A tryptophan sits on a helix of this target, offering its broad aromatic ring among prolines, leucines and a few charged side chains. The target is a DUF2249 domain-containing protein from Oceanospirillales, possibly just one domain of it, and the binder is a nanobody.

The target sequence: MAAIELDLSELEPPQPWEQVVEQLPRLNQGDWLQLWHHRDPIPLWGLLDRLQLQYRCLARETLSPALAATLGNPPSRARYWVLVWNPADPVVAEQCLALLSR

The starting nanobody: QVQLQESGGGLVQAGDSLRLSCTTSGSALFLYSMGWFRQAPGEEREFGASIDTDGNTDYADSVKGRFTISRDNAKNTVYLQMNSLKAEDTAVYYCAAAIPGYSLSLGEVHYWGQGTQVTVSS

A model of the two together, with the target as the first chain:
């Protein structure tokens, strides 16, 4: 059970999509996904909905001080942070919701 | 990364039917809008047919009523059923895919197959 961390902030389509899709099987194995992006990754939402995954997308400037401290130094071009998890895994879901409450 | 492989092309007579197949590998078909383009010698690649992730279809006017696109997500395969073929349907047919949020227009396709030749003789 671990965070999958992706920095997509220097990538252009379809590369961000490809990197996310590559990691999705691990979300059924007790892992969750955290990513940085330079754009609102609108193409991802339909995919995640179809796969019955949950997610939150936060603009970098809206991160609480506590959450920002937990995440460390964001990549220089990152504008968004995204958290993705499998809600059918209650241990992972509890951890992701706790992270978001900071 | 998605890889697309066409099959089913060949030489046929005018009036015949032909079914093209396109299989995906490296990723699941249901994730993508899929389409078929074609390119006759000396011409630009042109839109033929598309089917989105919800199953909605679209066709170029030149093929509407004669061609039918379909998808079988369980088999990772898209089909193009071509009926009442004409000499002007002679072209290389390309399978195409786009991620969500992008149209199946020539400049927005993200993945292409290698193409399969269809030749319609009179």
């Amino acid at each position: 059970m671990a965070a999958i961390e992706l920095d997509l902030s220097e990538l252009e389509p379809p590369q961000p999509w490809e990197q996310v899709v590559e990691q999705l099987p691990r979300l059924n194995q007790g892992d969750w996904l955290q990513l940085w992006h330079h754009r609102d990754p609108i193409p991802l939402w339909g995919l995640l909905d179809r796969l019955q995954l949950q997610y939150r997308c936060l603009a970098r400037e809206t991160l609480s001080p506590a959450l920002a401290a937990t995440l460390g130094n964001p990549p220089s071009r990152a504008r968004y942070w995204v958290l993705v998890w499998n809600p059918a895994d209650p241990v992972v879901a509890e951890q992701c919701l706790a992270l978001l409450s900071r | 990364q998605v890889q697309l492989q066409e099959s089913g092309g060949g030489l046929v007579q005018a009036g015949d039917s032909l079914r093209l197949s396109c299989t995906t590998s490296g990723s699941a078909l249901f994730l993508y809008s899929m389409g078929w383009f074609r390119q006759a010698p000396g011409e630009e690649r042109e839109f033929g047919a598309s089917i989105d992730t919800d199953g909605n279809t679209d066709y170029a006017d030149s093929v509407k009523g004669r061609f039918t696109i379909s998808r079988d997500n369980a088999k990772n395969t898209v089909y193009l059923q071509m009926n009442s073929l004409k000499a002007e349907d002679t072209a290389v047919y390309y399978c195409a895919a786009a991620i969500p949020g992008y149209s199946l227009s020539l400049g927005e396709v993200h993945y292409w197959g290698q193409g399969t030749q269809v030749t319609v003789s009179s």

Numbering runs sequentially along each chain rather than by an antibody scheme. Every structure and outcome here comes from computer prediction, with nothing measured in a lab. Each variant adds one mutation to the current lead, which at first is the starting nanobody.

The binder's T53, in CDR2, grazes the target's R50. Does T53S improve binding, or is it a liability? Neither; it is predicted to be neutral. Serine has no lasting contact, while the binder's L31 picks up R50. Threonine's methyl group seems to matter little here, and T53 stays.

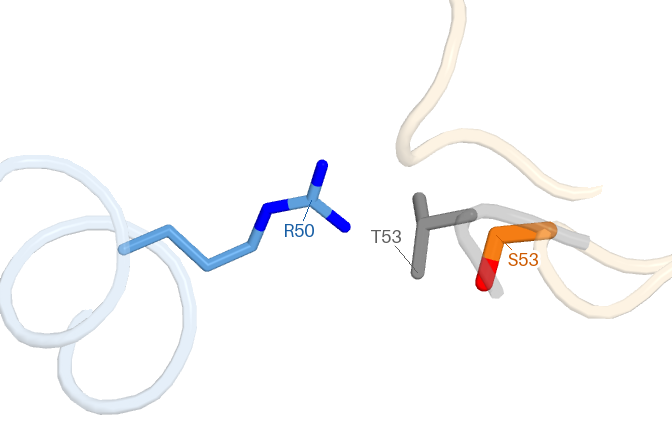
T53S near the target's R50, with the old side chain gray, the new one orange and target residues blue. The close-ups each come from a single predicted structure, whose polar contacts are dashed; only those that persist from model to model count as bonds in the text.

Also in CDR2, N56 makes no regular contact with the target. Would swapping the current lead for the N56D variant improve our hit? No, the prediction is a lateral change, so the lead stands. Aspartate stays clear too, and its charge presumably finds no partner.

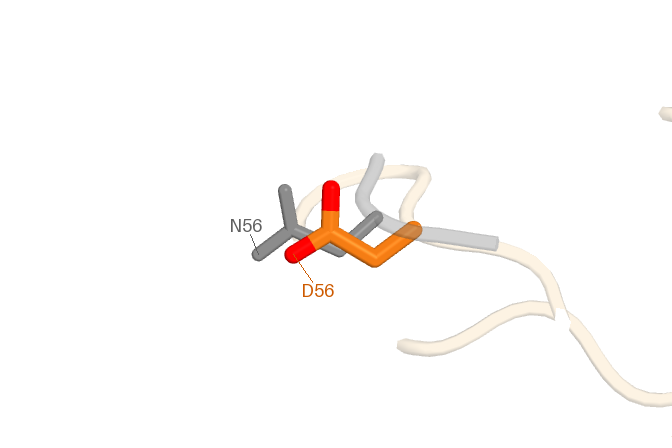
N56D, with no target residue close enough to draw.

The binder's D54 likewise sits off the interface, so how does D54E look for binding? Unremarkable, with predicted binding unchanged. Glutamate carries the same charge on a longer arm, but forms no stable pair with the target's nearby R50. D54 remains.

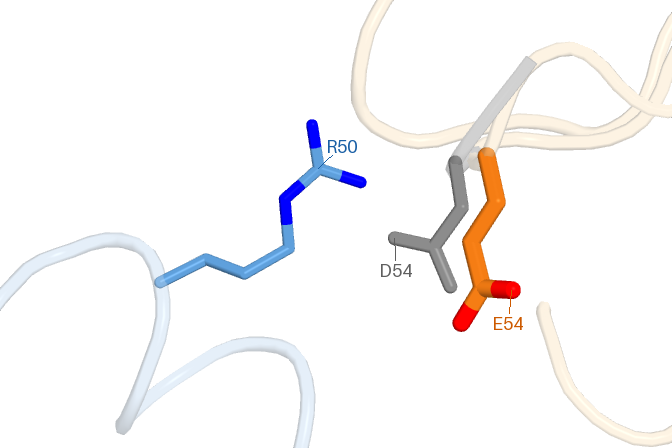
D54E, shown with the target's R50.

In CDR1, F30 brushes the target's R50. How would F30Y change the interaction? In the model, it hardly would. Tyrosine rests against the target's L51, while the binder's Y32 loses its hydrogen bond to the target's tryptophan, W17. Gain and loss may cancel, or both may be small; F30 is retained.

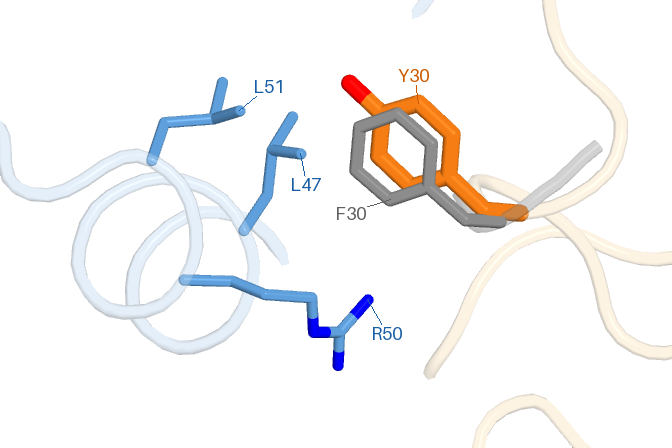
F30Y, shown with the target's L47, R50 and L51.

Back at T53, on the fringe of the target's R50, is T53A a help or a liability? Neither, by the prediction, and the lead holds. Alanine makes no regular contact, and the hydroxyl it lacks appears dispensable.

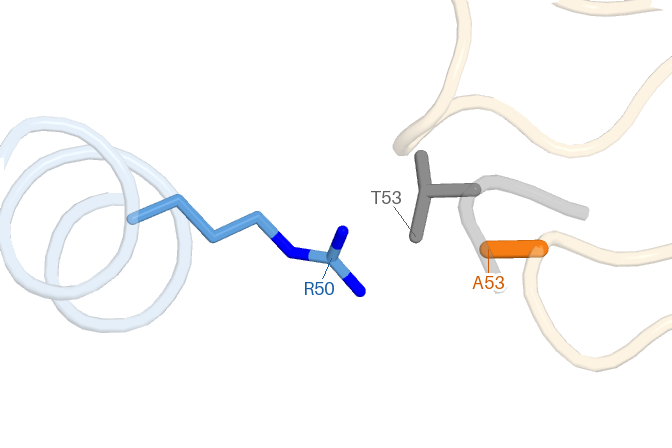
T53A, shown with the target's R50.

A98, in CDR3, does not engage the target. Would the A98T variant give us a better hit? No, it is computed to be a sideways move, and A98 stays. Threonine doesn't engage either, so its extra bulk is apparently tolerated but unused.

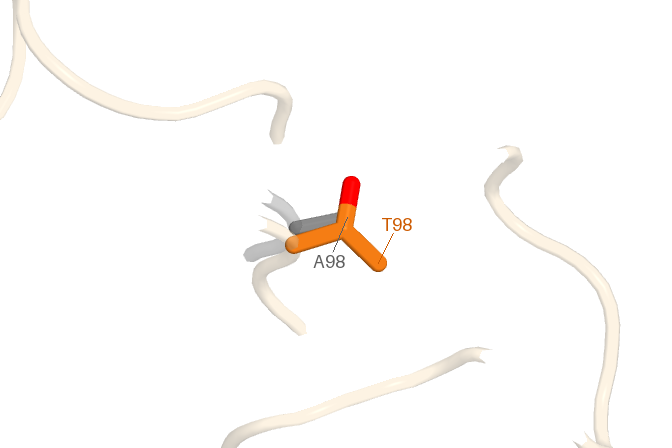
A98T, with no target residue near enough to show.

The binder's Y111 lies against the target's P14 and E18, and hydrogen-bonds to that glutamate. How does Y111K look? Very poor; predicted binding deteriorates sharply, and the variant is dropped. The model can no longer place the nanobody reliably, so no new contacts can be read. Lysine might seem a natural partner for glutamate, but its flexible chain probably cannot replace a flat ring against proline.

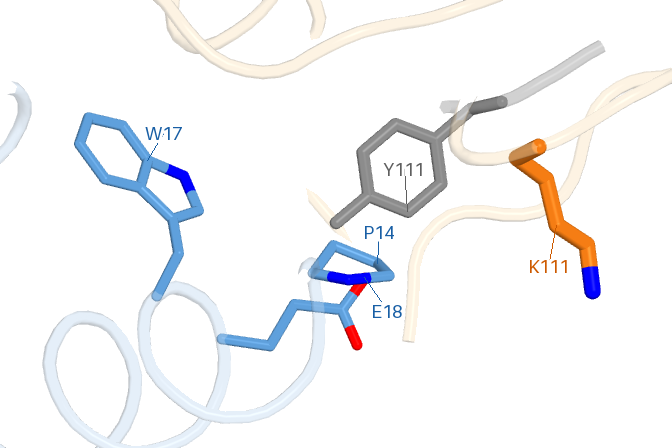
Y111K, shown with the target's P14, W17 and E18.

Given F30's light touch on the target's R50, what would F30S do to the interaction? Likely nothing, the model says, so the lead is unchanged. Little serine skims R50 as well, suggesting that the ring contributes little.

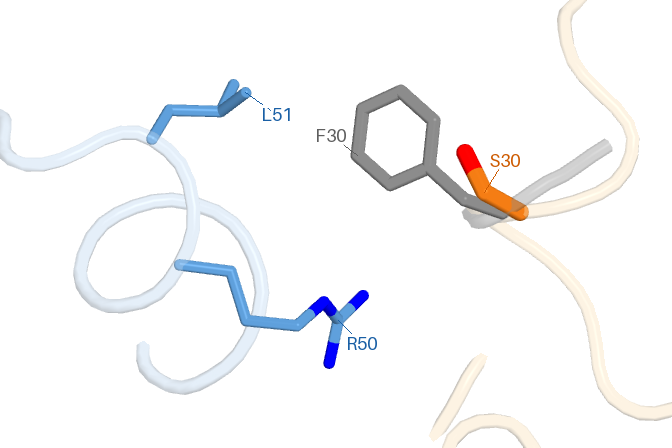
F30S, shown with the target's R50 and L51.

A28, in CDR1, has no consistent contact with the target. Does A28Y improve binding, or is it a liability? It improves predicted binding, and this variant becomes the current lead. Tyrosine settles against the target's V21, L24, L47 and L51. These helical residues form a hydrophobic patch, and the likely gain is that a large ring covers greasy surface that alanine cannot reach.

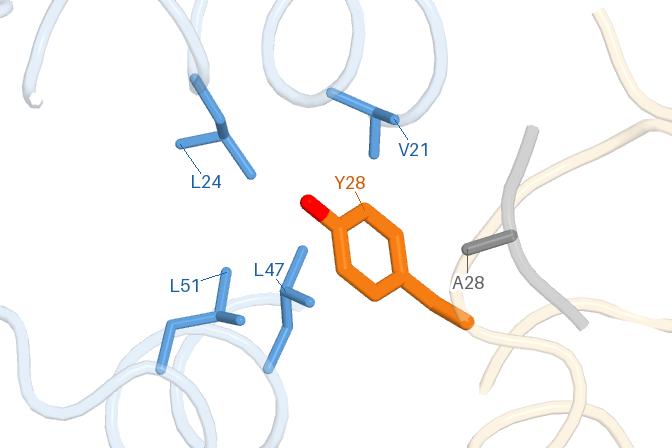
A28Y, shown with the target's V21, L24, L47 and L51.

G101, in CDR3, has no firm hold on the target. Would trading the current lead for the G101V variant improve our hit? No, it is a predicted setback, and glycine stays. Valine meets the target's P43, but CDR1 rearranges its contacts: Y28 loses the target's L47 and L51, F30 trades R50 for L51, and L31 also picks up L51. The new contact may not repay the disturbance to Y28.

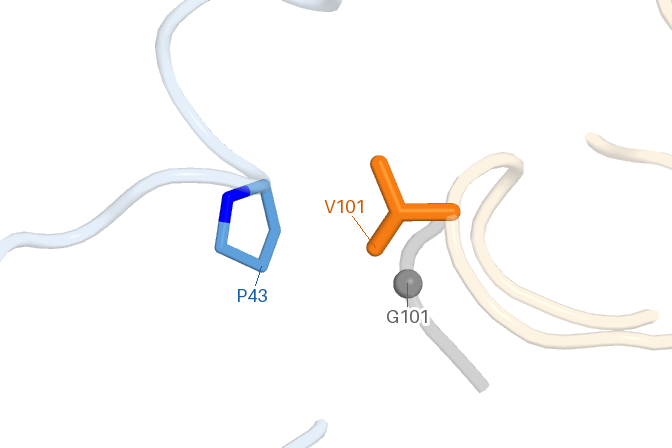
G101V, shown with the target's P43.

In the lead carrying Y28, the binder's T53 is out of touch with the target. How does T53S look here? Promising: modelled binding improves, and S53 is carried forward. Serine makes no contact either, so the contacts offer no explanation. Since the same mutation was neutral earlier, any benefit may be indirect and depend on the rest of the design.

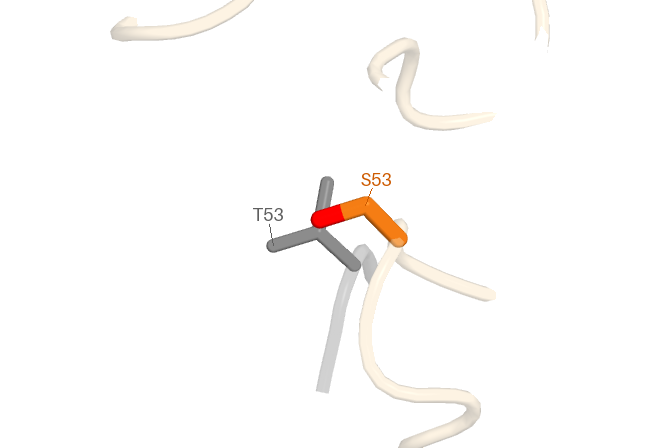
T53S, with no target residue within drawing range.

F30 still just skims the target's R50. How would F30V change the interaction? It is not expected to, and F30 remains. Valine skims R50 in the same way. With tyrosine, serine and valine all tolerated, this looks like a forgiving position at the rim.

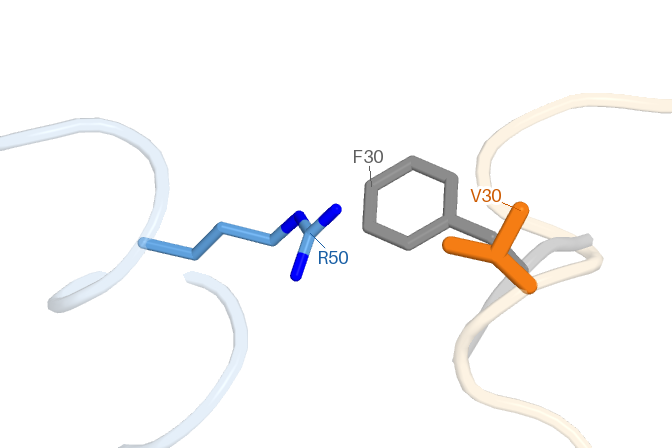
F30V, shown with the target's R50.

The binder's Y32 both leans on the target's W17 and hydrogen-bonds to it. Is Y32K an asset or a liability? A severe liability in the prediction, so Y32 stays. No trustworthy bound arrangement emerges. The hydrogen bond went missing in the F30Y variant without a net cost, so the damage more plausibly comes from losing the aromatic ring, from putting a charge in its place, or from both.

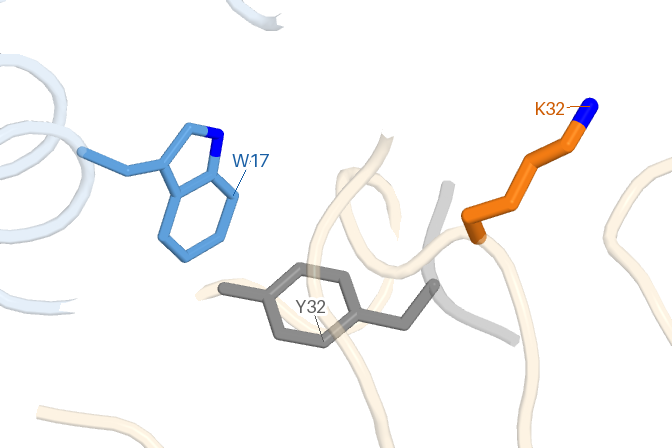
Y32K, shown with the target's W17.

Return to Y111 and its hold on the target's P14 and E18. Would the Y111A variant make a better lead? No, predicted binding falls, and tyrosine is kept. Alanine reaches neither residue. Since both replacements hurt, tyrosine's own chemistry probably matters, though neither separates the ring's contribution from the hydroxyl's.

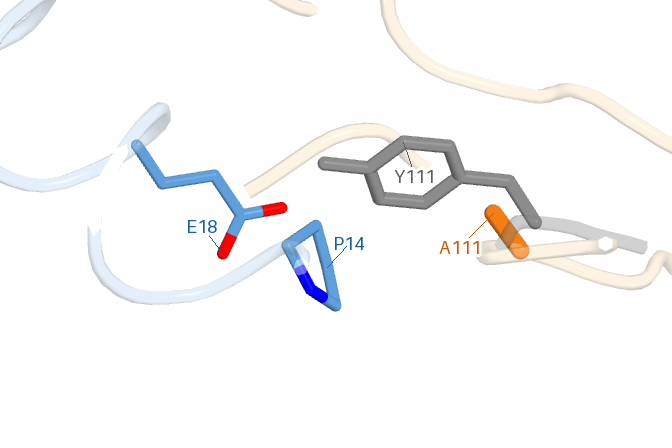
Y111A, shown with the target's P14 and E18.

I99, in CDR3, nestles against the target's P14 and W17. How does I99L look for binding? Poor; computed binding deteriorates, and I99 stays. Leucine touches the same residues, so the contacts alone don't account for it. Perhaps isoleucine, which branches closer to the backbone, fits more snugly or steadies the loop.

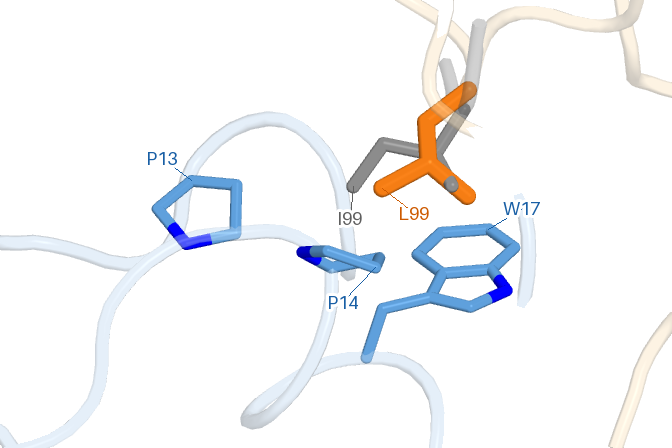
I99L, shown with the target's P13, P14 and W17.

S27, in CDR1, only grazes the target's V21. How would S27L change the interaction? It is predicted to weaken it, so serine is retained. Leucine does make fuller contact with V21, which leaves the loss unexplained. One possibility is that the loop favors a small or polar residue here.

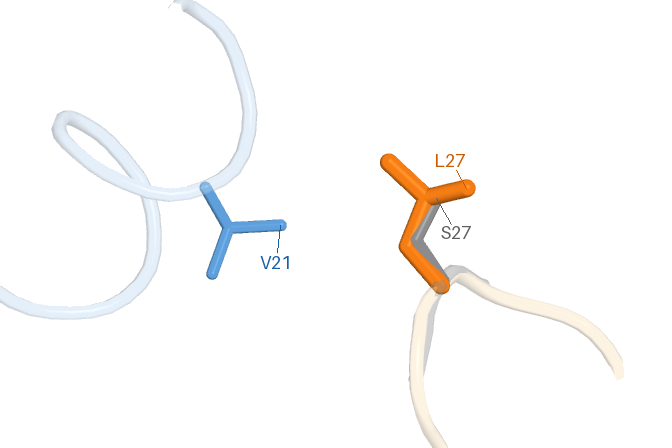
S27L, shown with the target's V21.

In the current lead, the binder's L31 rests on the target's L47 and R50. Does L31I help binding or hinder it? It helps, by the prediction, and the variant takes the lead. Isoleucine keeps L47 and exchanges R50 for W17, while the binder's F30 gains contact with L47. The shifted branch seems to steer this part of CDR1 toward more hydrophobic partners.

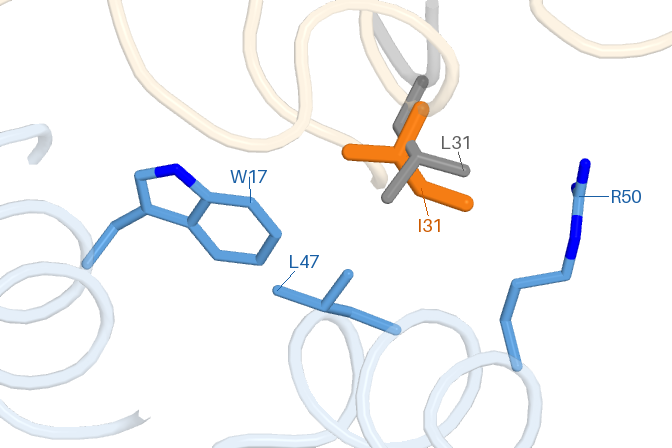
L31I, shown with the target's W17, L47 and R50.

G101 now lightly brushes the target's P43. Would swapping this lead for its G101V variant improve our hit? Yes, a predicted improvement, and V101 is adopted. Valine sits against P43, the binder's I99 joins it there, and this time Y28 keeps its contacts. The hydrophobic contact apparently pays when CDR1 stays seated. S53 and I31 have both arrived since the earlier attempt, so neither alone can be credited with the reversal.

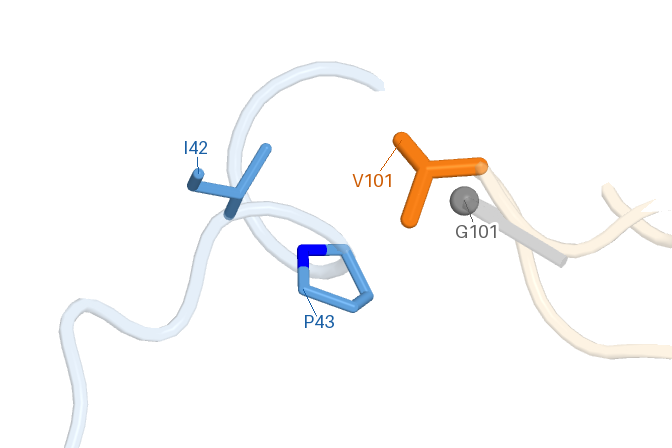
G101V, shown with the target's I42 and P43.

The best design overall carries A28Y, L31I, T53S and G101V. Its predicted binding is far better than the starting nanobody's, and its interface is modelled with confidence.

The final sequence: QVQLQESGGGLVQAGDSLRLSCTTSGSYLFIYSMGWFRQAPGEEREFGASIDSDGNTDYADSVKGRFTISRDNAKNTVYLQMNSLKAEDTAVYYCAAAIPVYSLSLGEVHYWGQGTQVTVSS

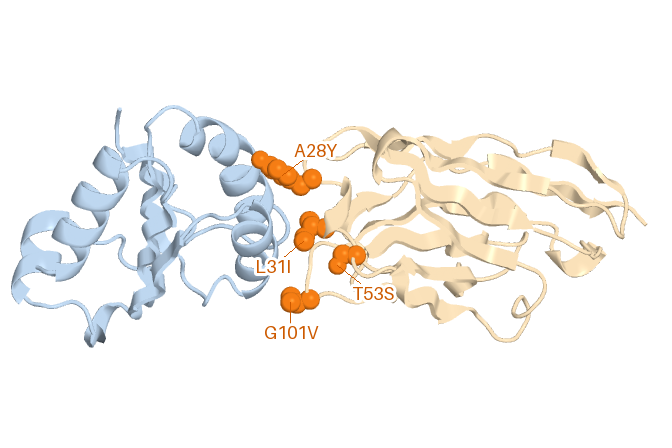
The whole final complex, with the target pale blue, the binder pale orange and the side chains that differ from the start as orange spheres.

So what does this target want from a binder? The predictions favor shaped, largely hydrophobic cover for W17 and its surroundings. The binder's I31, Y32, I99 and P100 gather around that tryptophan, with tyrosine preferred to lysine at 32 and isoleucine to leucine at 31 and 99. A large aromatic at binder position 28 covers the target's V21, L24, L47 and L51. Tyrosine at 111 supplies a ring for the target's P14 and a hydrogen bond for E18, while the binder's Y102 and H110, never varied, meet P13 and P14 respectively. Valine at 101 suits the target's P43, apparently provided that Y28 stays in place.

The predictions argue against lysine at binder positions 32 and 111, alanine at 111 and leucine at 27 or 99. Positions 30, 54, 56 and 98 are indifferent to the mutations tried, and serine at 53 helps in only one setting, for no visible reason. Above all, the predictions favor a new contact when it fits alongside those the binder already makes.